# Fitting a nanobody to elongation factor 1-beta

The surface this nanobody covered on elongation factor 1-beta from *Aeropyrum pernix* was a patch of beta strands and adjoining loops. One loop presented a phenylalanine, another carried aspartates and a valine, and the strands offered a tyrosine alongside glutamates.

Target sequence: MARVAVVVKVYPDDVSIDPKTLAERIKSKLPSGYEVLAEGEEPIAFGLKALKLVIAMNEDTEGGTEEVEQLLKNIEGVQEVEVENVSRMQ

Starting nanobody: QLQLVETGGGLVKPGGSLRLSCVVSGFTPGFYVMAWVRQAPGKELEWVSSIMDGRTTGYYEDSVKGRFTISTDNAKNTLYLQMSSLKPEDTAVYYCARLTFIRGRGITLEIHWGQGTQVTVSS

Predicted structure:
Amino acid sequence: MARVAVVVKVYPDDVSIDPKTLAERIKSKLPSGYEVLAEGEEPIAFGLKALKLVIAMNEDTEGGTEEVEQLLKNIEGVQEVEVENVSRMQ
Amino acid sequence: QLQLVETGGGLVKPGGSLRLSCVVSGFTPGFYVMAWVRQAPGKELEWVSSIMDGRTTGYYEDSVKGRFTISTDNAKNTLYLQMSSLKPEDTAVYYCARLTFIRGRGITLEIHWGQGTQVTVSS
């Protein structure tokens, strides 16, 4: 089964939210079929940091990346989600 | 057209207090962060404090935590910075700023700045 790596930027709903805490929350709530391969932070402005994630998912997932975007948007502490890149995995 | 106008700066002795105001006029749709940013003479811009759209609790740079309080009054479209226990190193031009998340085909970040208000802490 071919997989894709999806690079997402996750904007928290509060400047006080530690990206690492948000990442752990996301990892605990992603269903099977999704795997966090990497995580990082990106400073935005004014103390706000975005969480950067690389998420593996099946290439044939219905709706493409929309499902993972919606899953992430429904997690507490997430204000917005932006898909930055989609790349086929080997 | 969004405009931010700061007032309340001035000369104050060390240990004193001052309240800055930023009146916001105009409208941009979208989620936003309000912030205070300062620039001391010859120094880079330094973030001071932020408060998210719809929140009552602010976030602070370490050197001002416990001394400064950011707040909003939405009925007056005004952002405040209450400064106490002021020190000479707090001397700077203080800017009100707004970071707006504009949704279109993706997320565009815009920053709008006020013109600044001078705060001078000196004996």

All structures and binding effects here were computed with a model, and none was measured. Residues are numbered sequentially along each chain, without an antibody scheme. Each variant was built on and compared with the best design so far, called the template.

## Around the target's Phe46

The binder's CDR3 mutation Leu99→Phe was predicted to bind far more weakly. Leu99 had rested against the target's Phe46, as had binder residues Ala35, Val37, Trp47, Ser50, Ala97, Ile111 and Trp113. With phenylalanine, the model could not place the nanobody reliably. The larger ring may have overfilled this pocket.

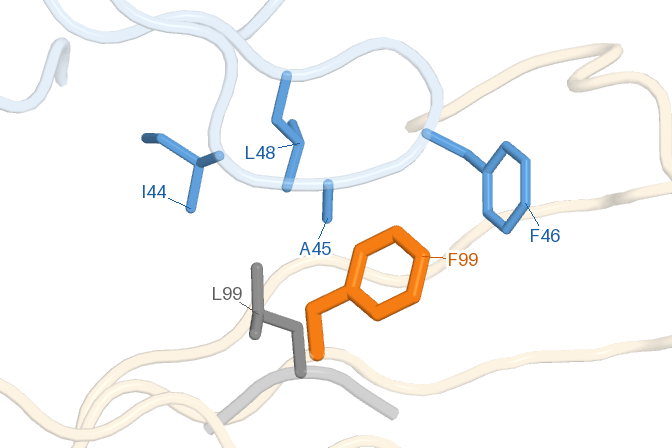
Leu99→Phe beside target Ile44, Ala45, Phe46 and Leu48, with the old side chain gray, the new one orange and target residues blue. In every panel, a dashed line is a polar contact in that particular model; the description keeps to bonds found in a majority of the models.

Leu99→Val weakened predicted binding. Valine still touched the target's Phe46 and added Ala45, but contacts shifted elsewhere: binder Met52 left target Val15, and binder Arg55 lost its salt bridge to Asp13. Since both a larger and a smaller residue fared worse, leucine's size and shape seemed to suit this position.

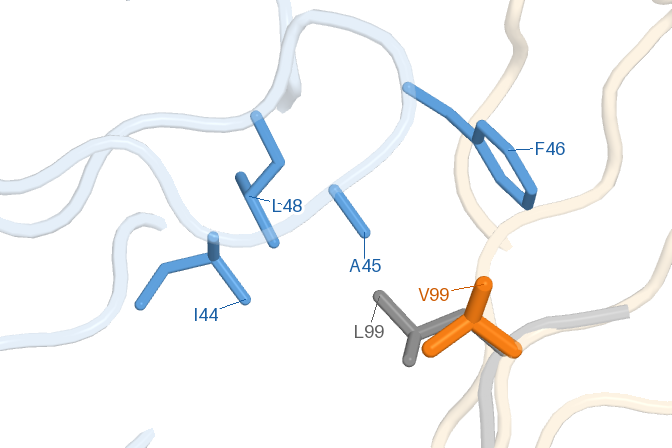
Leu99→Val with the target's Ile44, Ala45, Phe46 and Leu48.

With Val33→Leu in CDR1, the nanobody was predicted to bind slightly more tightly. Valine had only grazed the target's Val15 and Leu48, whereas leucine settled against Val15 and Phe46. Its extra reach probably filled a little space between hydrophobic surfaces. This variant became the template.

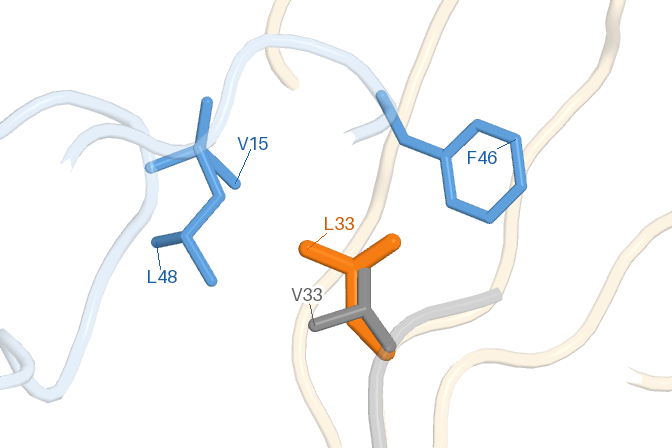
Val33→Leu among the target's Val15, Phe46 and Leu48.

## CDR3 along the strands

Gly106→Pro left predicted binding about the same, and the template stayed. Both residues merely brushed the target's Glu82. Binder Arg105 gained a salt bridge to target Glu69 while binder Arg103 lost its bridge to Glu80. Proline restricts a backbone that glycine leaves flexible, but that brought no evident benefit.

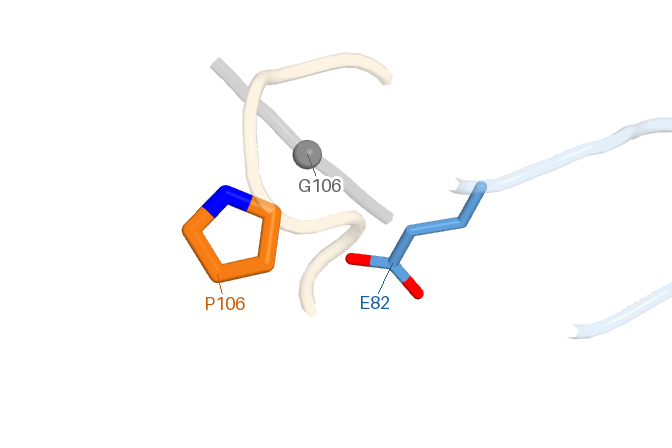
Gly106→Pro near the target's Glu82.

Phe101→Tyr was predicted to bind about as tightly as the template and was not kept. The ring still lay against the target's Tyr11 and Leu48 and now also reached Glu80. Tyrosine preserves the flat aromatic face, which may explain why it could stand in for phenylalanine.

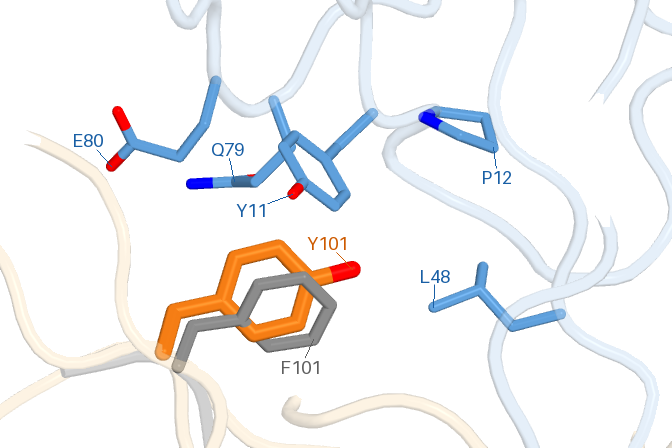
Phe101→Tyr with target residues including Tyr11, Leu48 and Glu80.

## The CDR1 side

For Ala35→Tyr, the prediction was much weaker binding. Alanine's methyl group had touched the target's Phe46, and the variant had no dependable bound arrangement. A tyrosine ring probably needed the space that Phe46 occupied.

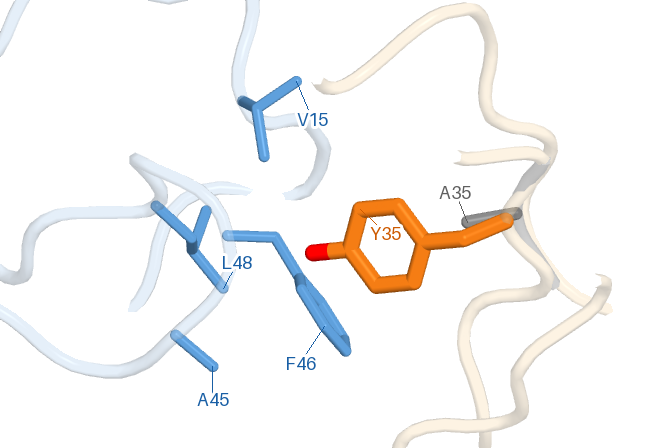
Ala35→Tyr with target Val15, Ala45, Phe46 and Leu48, the old binder laid onto the new pose.

Phe31→Leu made little difference to predicted binding and was set aside. Phenylalanine had leaned on the target's Gln79, while leucine found no lasting partner. The neighboring binder Tyr32 picked up target Tyr11, Leu48 and a hydrogen bond to the Pro12 backbone, perhaps offsetting this loss and others in CDR2.

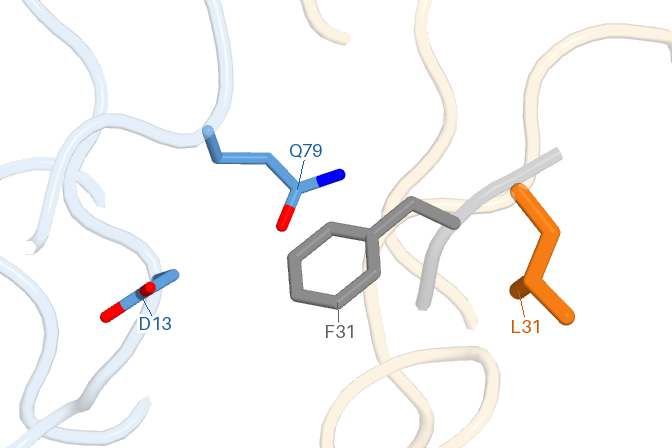
Phe31→Leu near the target's Asp13 and Gln79.

## The base of CDR3 and the acidic patches

Ile111→Val was predicted to leave binding essentially unchanged. Although a carbon smaller, valine maintained isoleucine's contact with the target's Phe46. The template kept isoleucine.

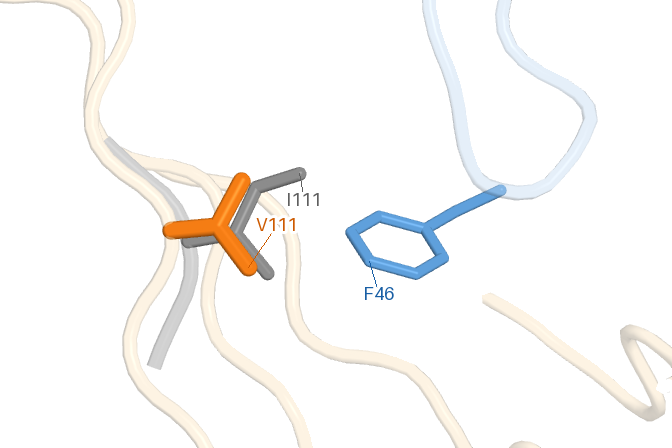
Ile111→Val beside the target's Phe46.

Ile111→Ala also matched the template in predicted binding and was not adopted. Alanine no longer held a steady contact with the target's Phe46. Hydrophobic bulk here apparently contributed little, even though it touched the same ring as binder Leu99.

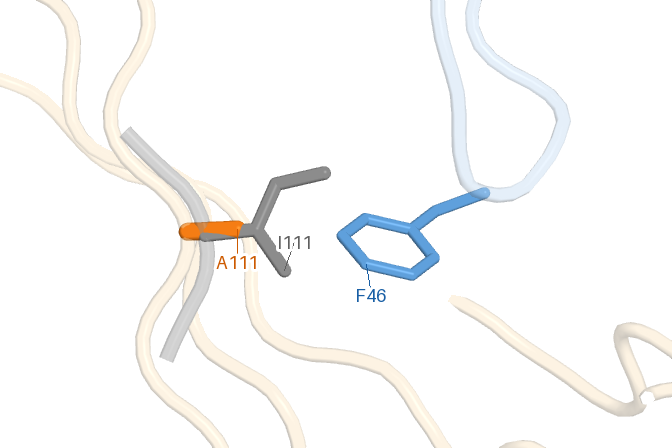
Ile111→Ala beside the target's Phe46.

The variant combining Arg55→His in CDR2 with Arg103→Asn in CDR3 was predicted to bind more weakly. Arg55 had formed salt bridges with the target's Asp13 and Asp14, and Arg103 with Glu80. Their replacements made hydrogen bonds to the same residues. Giving up positive charge against acidic partners was a plausible cost, though the effect could not be assigned to either mutation.

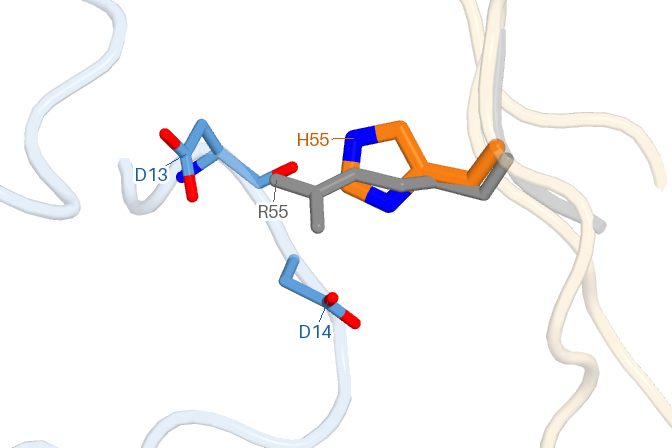
Arg55→His facing the target's Asp13 and Asp14.

Ile111→Glu tightened predicted binding slightly and was carried forward. Like isoleucine, glutamate lay against the target's Phe46. Binder Ser50 gained a contact with target Val15, but it had also done so in the valine and alanine variants. The contacts therefore did not explain the gain.

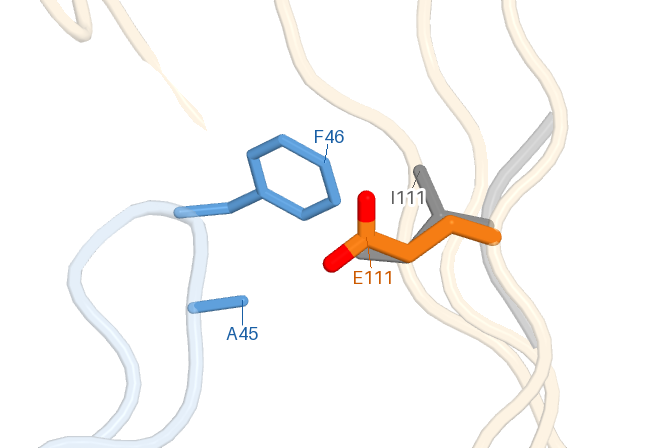
Ile111→Glu next to the target's Ala45 and Phe46.

## Around the target's Tyr11 and Asp13

Together, Met52→Lys in CDR2 and Ile107→Asn in CDR3 gave a variant predicted to bind far more weakly. Methionine had stretched across the target's Asp13, Asp14 and Val15, whereas lysine engaged only Asp13. Ile107 had covered target Tyr11, Glu80 and Glu82, with a backbone hydrogen bond to Glu82, and asparagine retained none of this. Both mutations traded a hydrophobic side chain for a polar one, and either could have driven the loss.

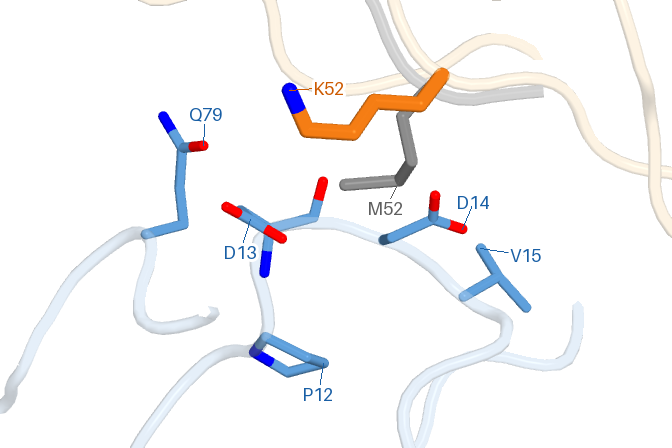
Met52→Lys with the target's Pro12, Asp13, Asp14, Val15 and Gln79.

The CDR3 pair Leu109→Lys and Glu110→Lys was predicted to bind more tightly and became the template. The local contacts offered no clear reason: Lys109 gave up leucine's contact with target Tyr11 and sat near the like-charged target Lys9, while position 110 had no steady partner before or after. Elsewhere, binder Phe31 gained target Tyr11 and Glu80, and binder Phe101 gained Ile44. That repacking may have helped, as may a more positive loop facing a largely acidic site. Neither mutation was tested alone.

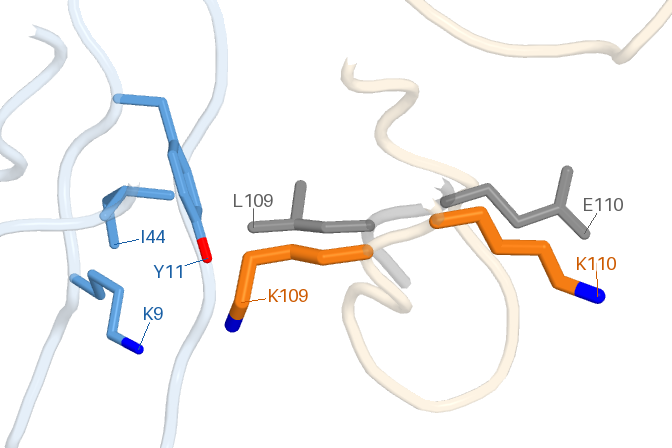
Leu109→Lys and Glu110→Lys with the target's Lys9, Tyr11 and Ile44.

## The middle of CDR3

On its own, Arg103→Asn sharply weakened predicted binding. Despite lying near the target's Lys73, arginine had made a salt bridge with Glu80 and a hydrogen bond to the Val81 backbone. With asparagine, the model found no convincing placement for the nanobody. Arginine's length and charge both seemed useful, consistent with the earlier paired variant, although that loss had been smaller.

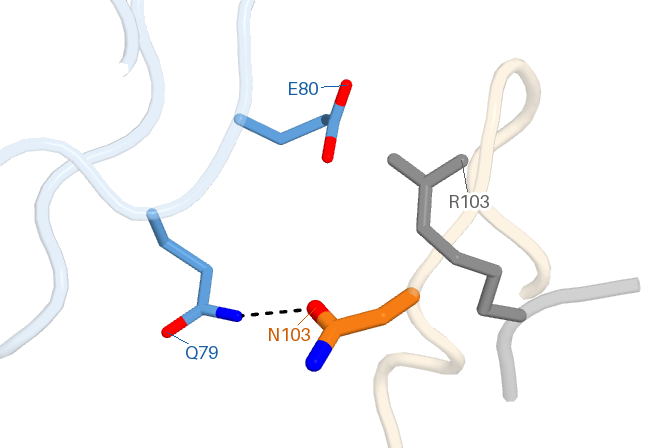
Arg103→Asn with target Gln79 and Glu80, the old binder laid onto the new pose.

Phe101→Val with Gly106→Lys probably weakened predicted binding, and the template stayed. Valine kept the target's Tyr11 but lost Ile44 and Leu48, which the ring had also reached. Lysine formed no lasting contact, even with target Glu82, which glycine had skimmed. Lost aromatic coverage was a possible cause, but the mutations were not separated.

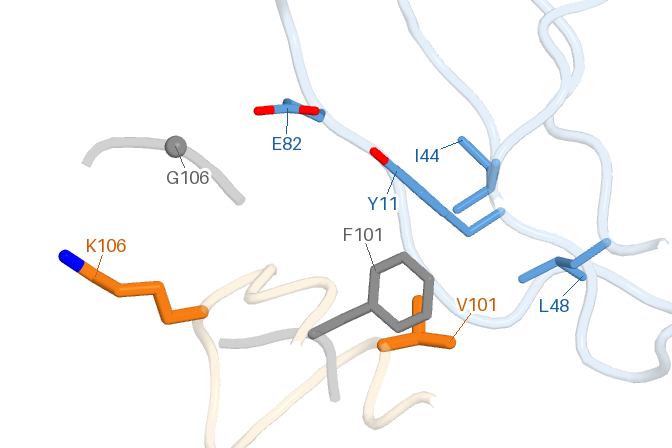
Phe101→Val and Gly106→Lys with the target's Tyr11, Ile44, Leu48 and Glu82.

## CDR2 and the target's loops

Ser50→Met with Phe101→Met was predicted to bind much more weakly. Serine had touched the target's Val15 and hydrogen bonded to the Phe46 backbone. In the variant, the nanobody sat differently, with Met50 against Phe46 and Leu48 and that bond gone. Met101 only grazed target Ile44, where phenylalanine had spanned Tyr11, Ile44 and Leu48. Crowding at position 50, the missing ring or both may have been responsible.

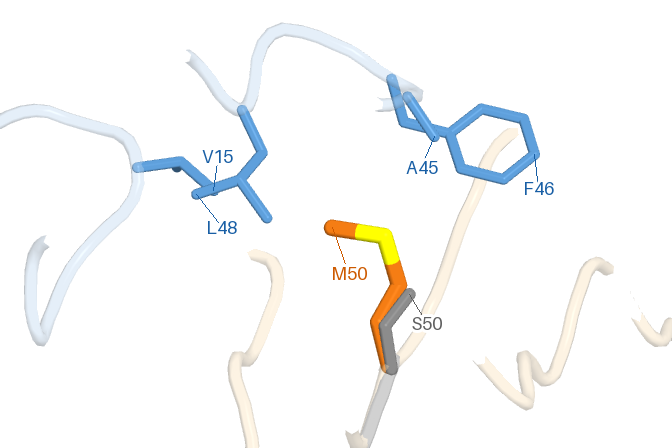
Ser50→Met with target Val15, Ala45, Phe46 and Leu48, the old binder laid onto the new pose.

Met52→Arg caused a large drop in predicted binding. Arginine gained a salt bridge to the target's Asp13 and hydrogen bonds to its backbone and to Gln79, but lost methionine's contact with Val15. Binder Leu33 also shifted from target Phe46 to Val15, and binder Phe31 left Tyr11 and Glu80. The new polar bonds apparently could not repay the disturbed packing or the cost of stripping water from a charged group.

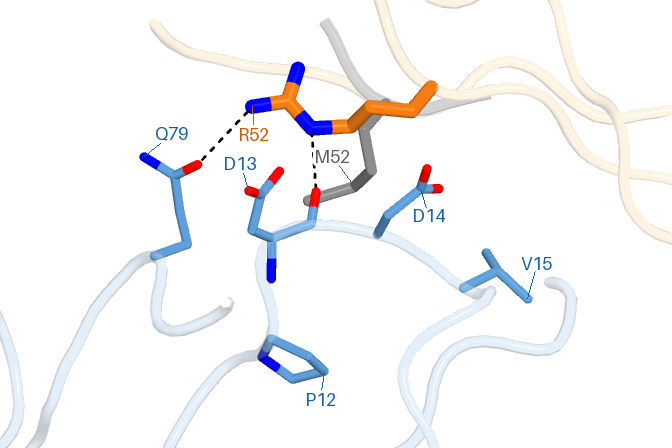
Met52→Arg with the target's Pro12, Asp13, Asp14, Val15 and Gln79.

## The whole interface

The best design carried Val33→Leu, Leu109→Lys, Glu110→Lys and Ile111→Glu. It was predicted to bind far more tightly than the starting nanobody, with moderate confidence in the modelled interface.

Final nanobody: QLQLVETGGGLVKPGGSLRLSCVVSGFTPGFYLMAWVRQAPGKELEWVSSIMDGRTTGYYEDSVKGRFTISTDNAKNTLYLQMSSLKPEDTAVYYCARLTFIRGRGITKKEHWGQGTQVTVSS

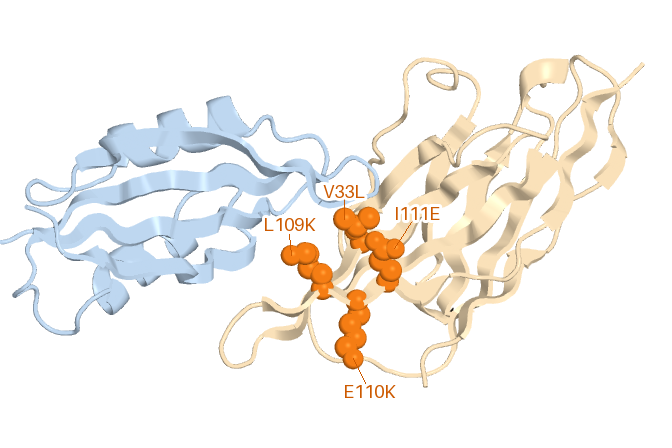
The final complex, with the target pale blue, the binder pale orange and side chains that differ from the start as orange spheres.

The predictions favored a closely fitted hydrophobic pocket for the target's Phe46, with binder leucines at 33 and 99 and a small alanine at 35. The binder's Val37, Trp47, Ala97 and Trp113 completed it but were never varied. Position 111 tolerated smaller residues and slightly preferred glutamate.

Beyond the pocket, they favored binder Met52 across the target's Asp13 to Val15, an aromatic ring at 101 against target Tyr11 and Leu48, and Arg103 reaching target Glu80. Support for the binder's Ser50, Arg55, Ile107 and lysines at 109 and 110 came only from paired mutations. The predictions argued against bulky rings at 35 and 99, shortening Leu99 or Arg103, and placing a positive charge at 52, even with aspartates close by.